# Swaps in a minibinder against a DUF4352 protein

The starting design was a 64-residue helical minibinder with no reliably predicted placement on its target, a DUF4352 domain-containing protein from Weizmannia sp. CD-2023. All structures and binding effects described here were computed rather than measured.

Target sequence: MTNDTGNVNNVNDPLTIKQGAKLGNNYGVRLNSVHKDGNELVLTVTLENKEPKKLVISPDLFQLKNNDEEQLDFIRADFNKDLAPGKKMEGTLTYKLTGKAPYRFIATSVHSTADKAEWEIDEKDL

Starting binder: SLLEALFDFSSRTGRKKLTSEEREEVQEMMIELRALYVEIEEEGDPEIRREFERLFRELRERFQ

The predicted pose of the binder on its target:
């Protein structure tokens, strides 16, 4: 049984921290860790570009929701905005900590809104 | 144009959080914008790239 959920948009079977997804075979996302920093949540992710052209990364590809399905406010990202062909990069996404766990981190393909991956972040992961 | 569509969308939605449908609309527009940016960079005009990067940054801050 494969456990690569990047090809399935299933909100009832989310990934856990340290698991990765492939979005459309050409874009990899792995949620490496999550930690609290005051009133902020800091997510460390690895992105991989499997295409022969550079990939432009921007915050609209990601969202974080709390237990009430409310989107947390995005604060900053520290990614290199362009990801060269065949390369990986590690970076952080920071959101304002509002509401209660579990949180759901969602990454969307750069090519199709139908290609999404979701991770669940429990209180114990903070 | 795509830029006009993004600006109009931003004006209609104001500063409130986007619904799931509105977020998907933004993501569709950003797919096109990313493709355009790659083409502009391949042409190699650094002045055009700087203007596009500034605009792209402003749009990202708007559509968090």
């Amino acid at each position: 049984m494969t456990n690569d959920t990047g090809n399935v948009n299933n909100v009832n079977d989310p990934l856990t921290i340290k698991q990765g997804a492939k979005l459309g075979n050409n874009y990899g996302v792995r949620l490496n860790s999550v930690h609290k920093d005051g009133n902020e949540l800091v997510l460390t992710v690895t992105l991989e570009n499997k295409e022969p052209k550079k990939l432009v990364i921007s915050p609209d590809l990601f969202q974080l929701k709390n237990n009430d399905e409310e989107q947390l406010d995005f604060i900053r990202a520290d990614f290199n905005k362009d990801l060269a062909p065949g390369k990986k990069m590690e970076g952080t996404l920071t959101y304002k900590l509002t509401g209660k766990a579990p949180y759901r981190f969602i990454a969307t393909s750069v090519h199709s809104t139908a290609d999404k991956a979701e991770w669940e972040i429990d209180e114990k992961d903070l | 144009s795509l830029l006009e569509a993004l600006f109009d969308f931003s004006s209609r939605t104001g500063r409130k959080k986007l619904t799931s449908e509105e977020r998907e609309e933004v993501q569709e527009m950003m797919i096109e914008l990313r493709a355009l940016y790659v083409e502009i960079e391949e042409e190699g005009d650094p002045e055009i790239r700087r203007e596009f990067e500034r605009l792209f940054r402003e749009l990202r801050e708007r559509f968090q």

Each mutant was compared with the parent sequence, meaning the best binder up to that point.

## 1. Glutamate 41 to proline

Binder Glu41, in helix 2, had no contacts that could be assigned. The swap was predicted to leave binding about the same and was not kept. Pro41 had no consistent target partner.

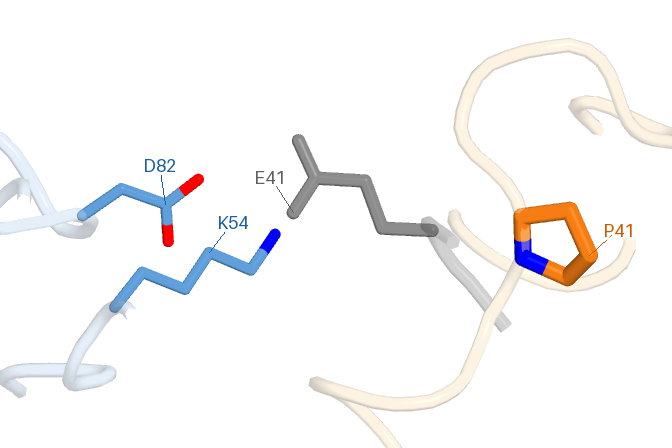
Glutamate 41 (gray) to proline (orange), with target Lys54 and Asp82 (blue). The close-ups each come from a single predicted structure, whose polar contacts are dashed; the description keeps to bonds found in a majority of the models.

## 2. Glutamine 27 to glutamate

The partners of binder Gln27, also in helix 2, were likewise unknown. Glutamate was predicted to impair binding and was dropped. Placement remained uncertain, so contacts offered no explanation.

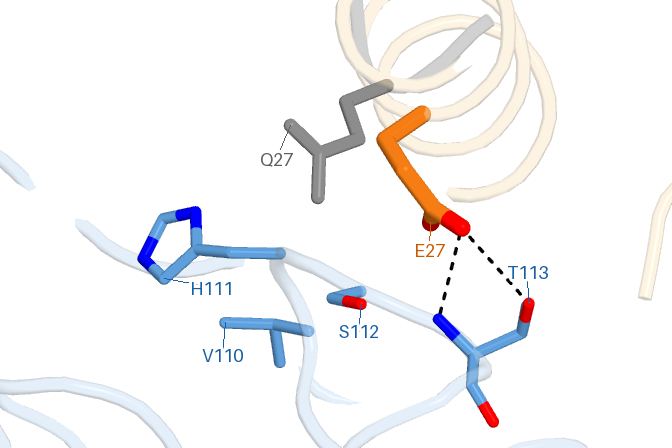
Glutamine 27 to glutamate, with the old binder laid onto the new pose beside target Val110 to Thr113.

## 3. Arginine 34 to phenylalanine

Binder Arg34 lay in helix 2, its contacts undefined. The swap was predicted to improve binding and entered the parent sequence. Phe34 rested against target Val56 and Ser58, where its nonpolar ring may have helped settle the binder.

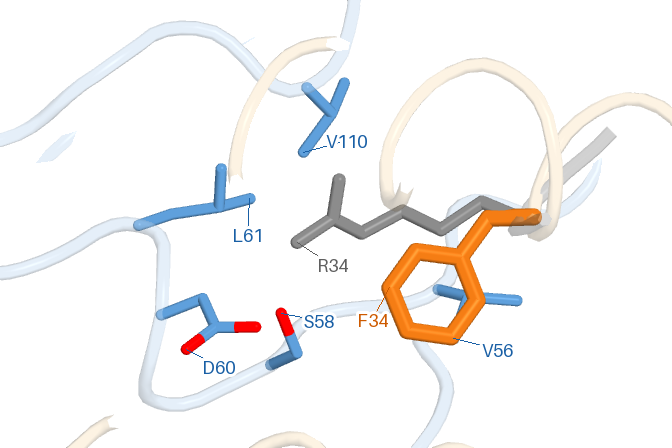
Arginine 34 to phenylalanine, with target Val56, Ser58 and Asp60.

## 4. Lysine 16 to leucine

Binder Lys16, in a loop, grazed target Gln71. Leucine was predicted to improve binding and was carried forward. It made the same glancing contact, leaving the gain unexplained.

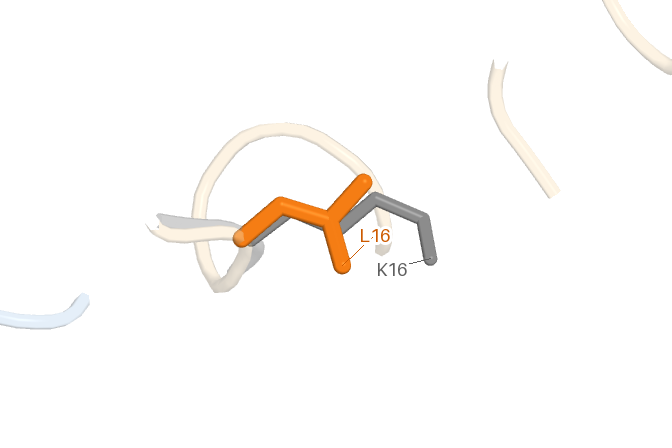
Lysine 16 to leucine, with no target residue close enough to draw.

## 5. Valine 38 to alanine

From helix 2, binder Val38 brushed target Lys54 and Val56. Predicted binding hardly changed, and valine stayed. Ala38 made no lasting contact, while target Asp60 traded a hydrogen bond with binder Ser10 for one with the binder's Gly14 backbone. Valine's light contacts probably mattered little.

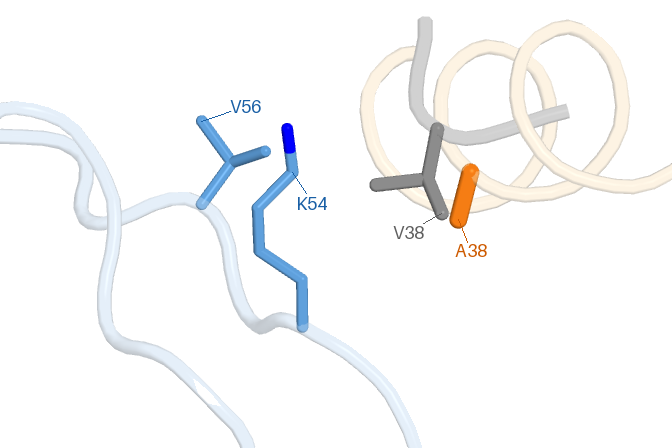
Valine 38 to alanine, with target Lys54 and Val56.

## 6. Phenylalanine 7 to leucine

Binder Phe7, in helix 1, lay against target Pro59, Phe79 and Lys81. The swap was predicted to impair binding and was discarded. Leu7 retained only Lys81, suggesting that the larger ring was needed to span this patch.

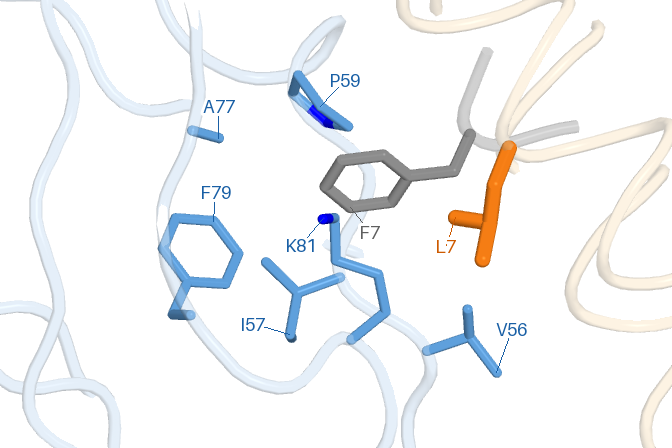
Phenylalanine 7 to leucine, with target Pro59, Phe79 and Lys81.

## 7. Serine 10 to tyrosine

In helix 1, binder Ser10 nestled against target Pro59 and Asp60, hydrogen-bonding to Ser58 and to the side chain and backbone of Asp60. Tyrosine was predicted to impair binding severely, so serine remained. The mutant could not be placed reliably, probably because the bulky ring did not fit serine's space.

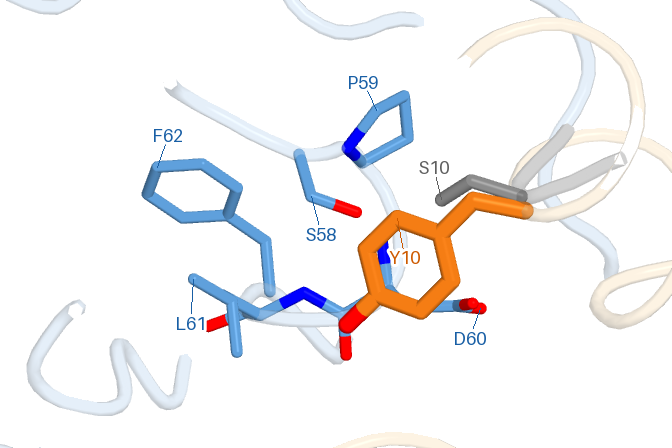
Serine 10 to tyrosine, with the mutant laid onto the parent's pose beside target Ser58 to Phe62.

## 8. Isoleucine 31 to alanine

Binder Ile31, in helix 2, touched target Leu61, Val110, His111 and Ser112. The swap was predicted to impair binding greatly and was dropped. No dependable placement survived, and alanine's methyl group was likely too small to cover this surface.

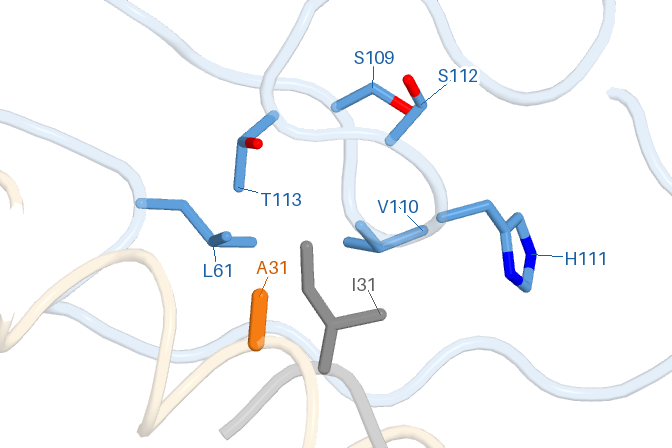
Isoleucine 31 to alanine, with target Leu61, Val110, His111 and Ser112.

## 9. Glutamate 4 to phenylalanine

Binder Glu4, in helix 1, skimmed target Lys81. Phenylalanine was predicted to impair binding and was not kept. Phe4 found no stable partner, and binder Ser10 lost its packing against target Asp60. These small changes did not clearly explain the result.

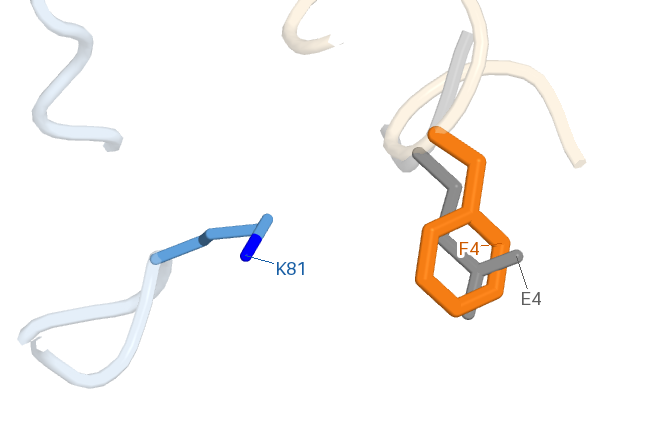
Glutamate 4 to phenylalanine, with target Lys81.

## 10. Phenylalanine 7 to glutamate

The ring of binder Phe7 covered target Pro59, Phe79 and Lys81. This mutant was predicted to impair binding, and the parent sequence stood. Glu7 formed a salt bridge with Lys81 but lost the other two residues. A charge pair apparently could not replace the nonpolar contact.

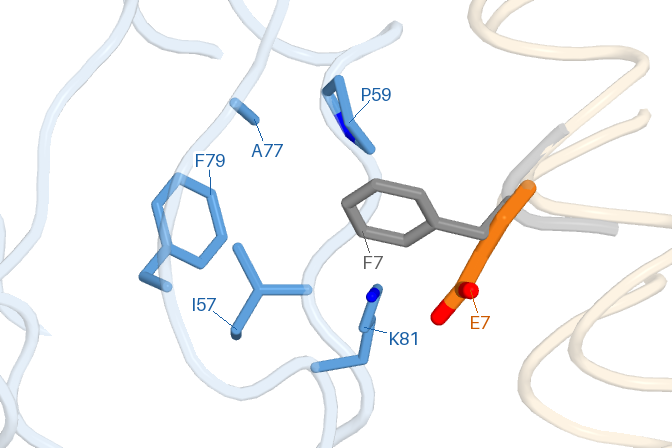
Phenylalanine 7 to glutamate, with target Pro59, Phe79 and Lys81.

## 11. Phenylalanine 34 to tryptophan

Binder Phe34 sat against target Val56 and Ser58. Tryptophan was predicted to impair binding and was set aside. Trp34 kept only Val56. Binder Thr13 and Arg23 also lost polar links to target Asp60, as did binder Gln27 to target Lys116, suggesting that the larger ring shifted the binder.

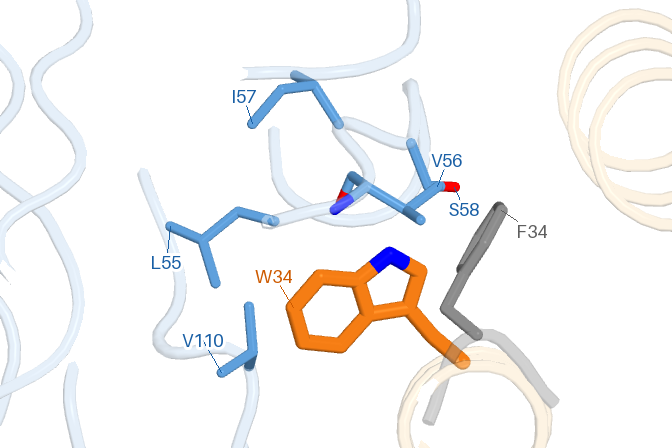
Phenylalanine 34 to tryptophan, with target Val56, Ile57 and Ser58.

## 12. Glutamate 39 to arginine

Binder Glu39, in helix 2, had no persistent target contact. The charge reversal was predicted to improve binding and joined the parent sequence. Arg39 also lacked a partner, though binder Phe34 now reached target Ile57 and binder Ser10 lost packing against target Asp60. The benefit was presumably indirect.

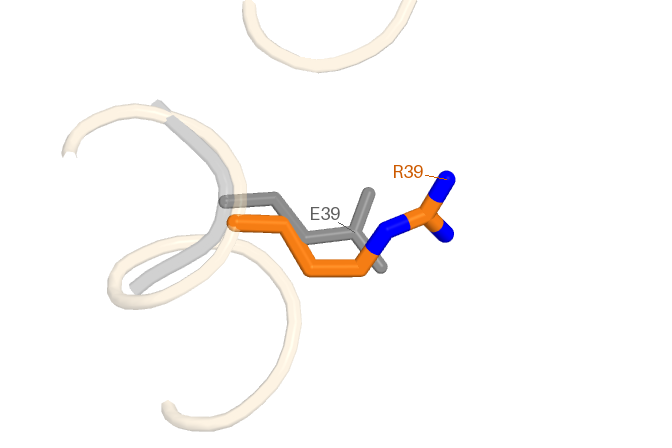
Glutamate 39 to arginine, with no target residue near enough to show.

## 13. Leucine 3 to glutamine

Binder Leu3, in helix 1, leaned on target Val56 and Lys81. Glutamine was predicted to impair binding, so leucine stayed. Gln3 kept Lys81 and hydrogen-bonded to target Asp82 but lost Val56, while binder Phe7 lost target Phe79. The new bond seemingly did not repay the lost hydrophobic packing.

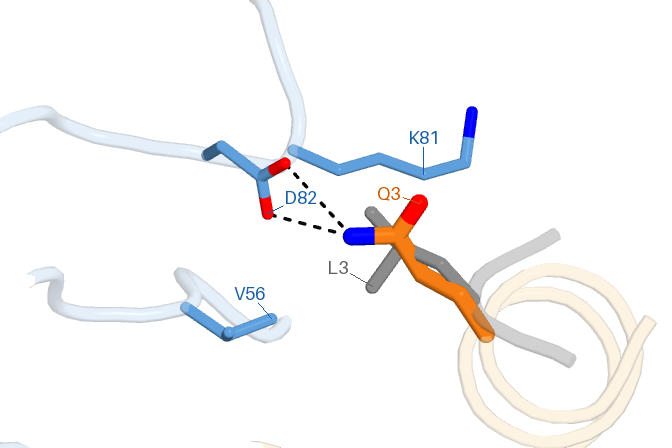
Leucine 3 to glutamine, with target Val56, Lys81 and Asp82.

## 14. Arginine 15 to isoleucine

At the end of helix 1, binder Arg15 lay along target Phe74 and hydrogen-bonded to the backbone of Phe74 and Ile75. The swap was predicted to impair binding sharply and was discarded. Ile15 only brushed target Asp73 and Phe74, and binder residues 14, 16 and 17 lost hydrogen bonds to target Gln71. A shorter side chain without hydrogen-bond donors probably left this end unanchored.

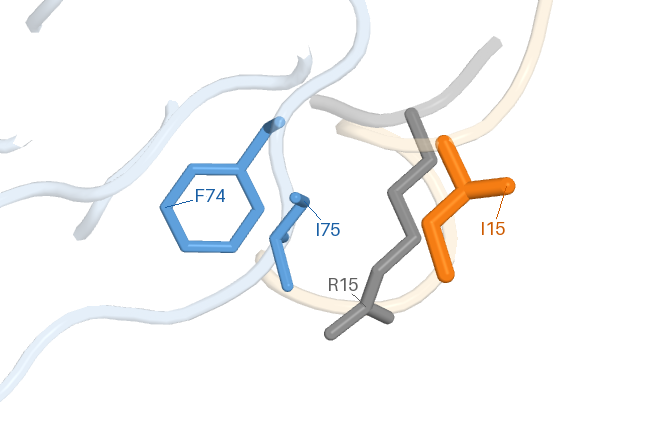
Arginine 15 to isoleucine, with target Phe74 and Ile75.

## 15. Glutamine 27 to histidine

Binder Gln27 now touched target Leu61 and hydrogen-bonded to Lys116 and the Asp60 backbone. Histidine was predicted to impair binding severely and was dropped. The binder's placement became uncertain. Glutamine's flexible amide can donate and accept hydrogen bonds together, an arrangement that perhaps neither a rigid ring nor the earlier glutamate could reproduce.

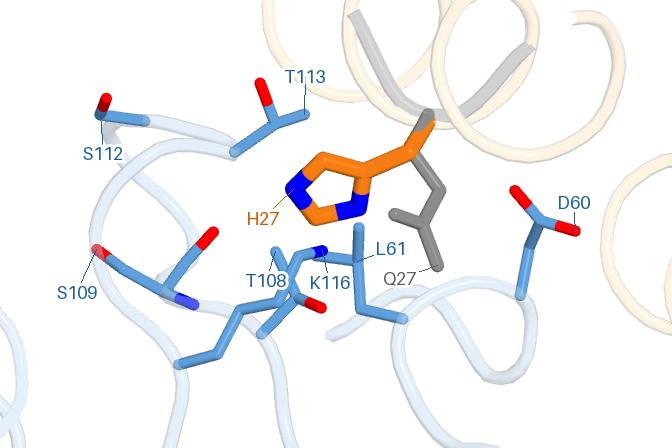
Glutamine 27 to histidine, with the mutant laid onto the parent's pose beside target Asp60, Leu61 and Lys116.

## 16. Phenylalanine 34 to arginine

Binder Phe34 contacted target Val56, Ile57 and Ser58. Restoring arginine was predicted to improve binding greatly, and this mutant became the parent sequence. Arg34 lay against target Val56 and Leu61, hydrogen-bonded to Ser58 and formed a salt bridge with Asp60. Binder Gly14 gained a backbone hydrogen bond with target Phe74, although some other contacts disappeared.

Arginine's hydrocarbon stem and charged tip plausibly suited this mixed surface. Since phenylalanine had been favored in mutant 3, the preference apparently depended on binder Leu16, Arg39 or both.

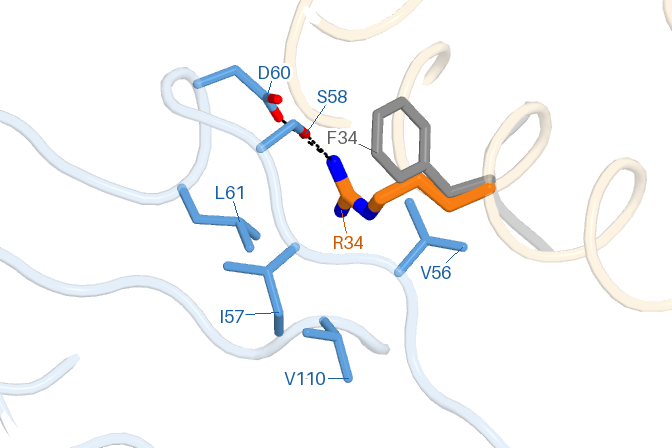
Phenylalanine 34 to arginine, with target Val56, Ser58, Asp60 and Leu61.

## 17. Glutamate 4 to tryptophan

Binder Glu4 still grazed target Lys81. Tryptophan was predicted to leave binding essentially unchanged and was not adopted. Trp4 settled against Lys81, which Phe4 had not done, perhaps offsetting the loss of glutamate.

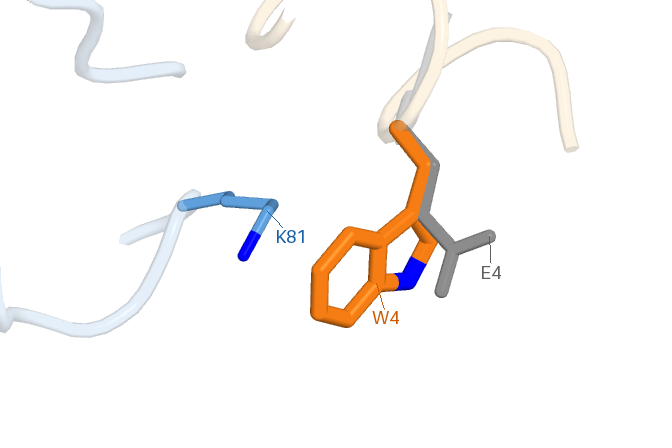
Glutamate 4 to tryptophan, with target Lys81.

## The final design

Mutant 16 was the best overall, with a confidently modelled interface and far better predicted binding than the start.

Final binder: SLLEALFDFSSRTGRLKLTSEEREEVQEMMIELRALYVRIEEEGDPEIRREFERLFRELRERFQ

Only two swaps remained, lysine 16 to leucine and glutamate 39 to arginine. Neither new residue held a steady target contact, so direct interactions did not explain their benefit.

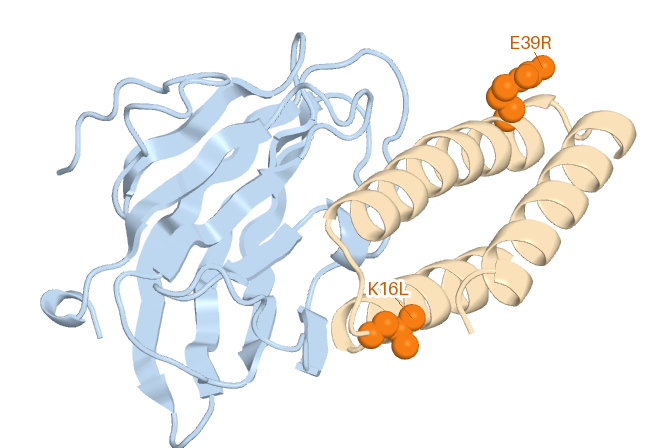
The final complex, with the target pale blue, the binder pale orange, and binder Leu16 and Arg39 as orange spheres.

## What this target wants from a binder

The predictions favored substantial nonpolar side chains at three binder positions: Leu3 against target Val56, aromatic Phe7 across target Pro59, Phe79 and Lys81, and Ile31 against target His111 and Ser112.

Around target Asp60, they favored a small hydroxyl at binder Ser10, an amide at binder Gln27 that also reached target Lys116, and a long, positive side chain at binder Arg34 once Leu16 and Arg39 were present in the binder. Binder Arg15 supplied hydrogen-bond donors to the target backbone at Phe74 and Ile75.

The predictions disfavored bulk at binder position 10, tryptophan at 34, shorter nonpolar residues at 7, 15 or 31, and glutamate or histidine at 27. They also disfavored trading nonpolar packing at 3 or 7 for a hydrogen bond or salt bridge.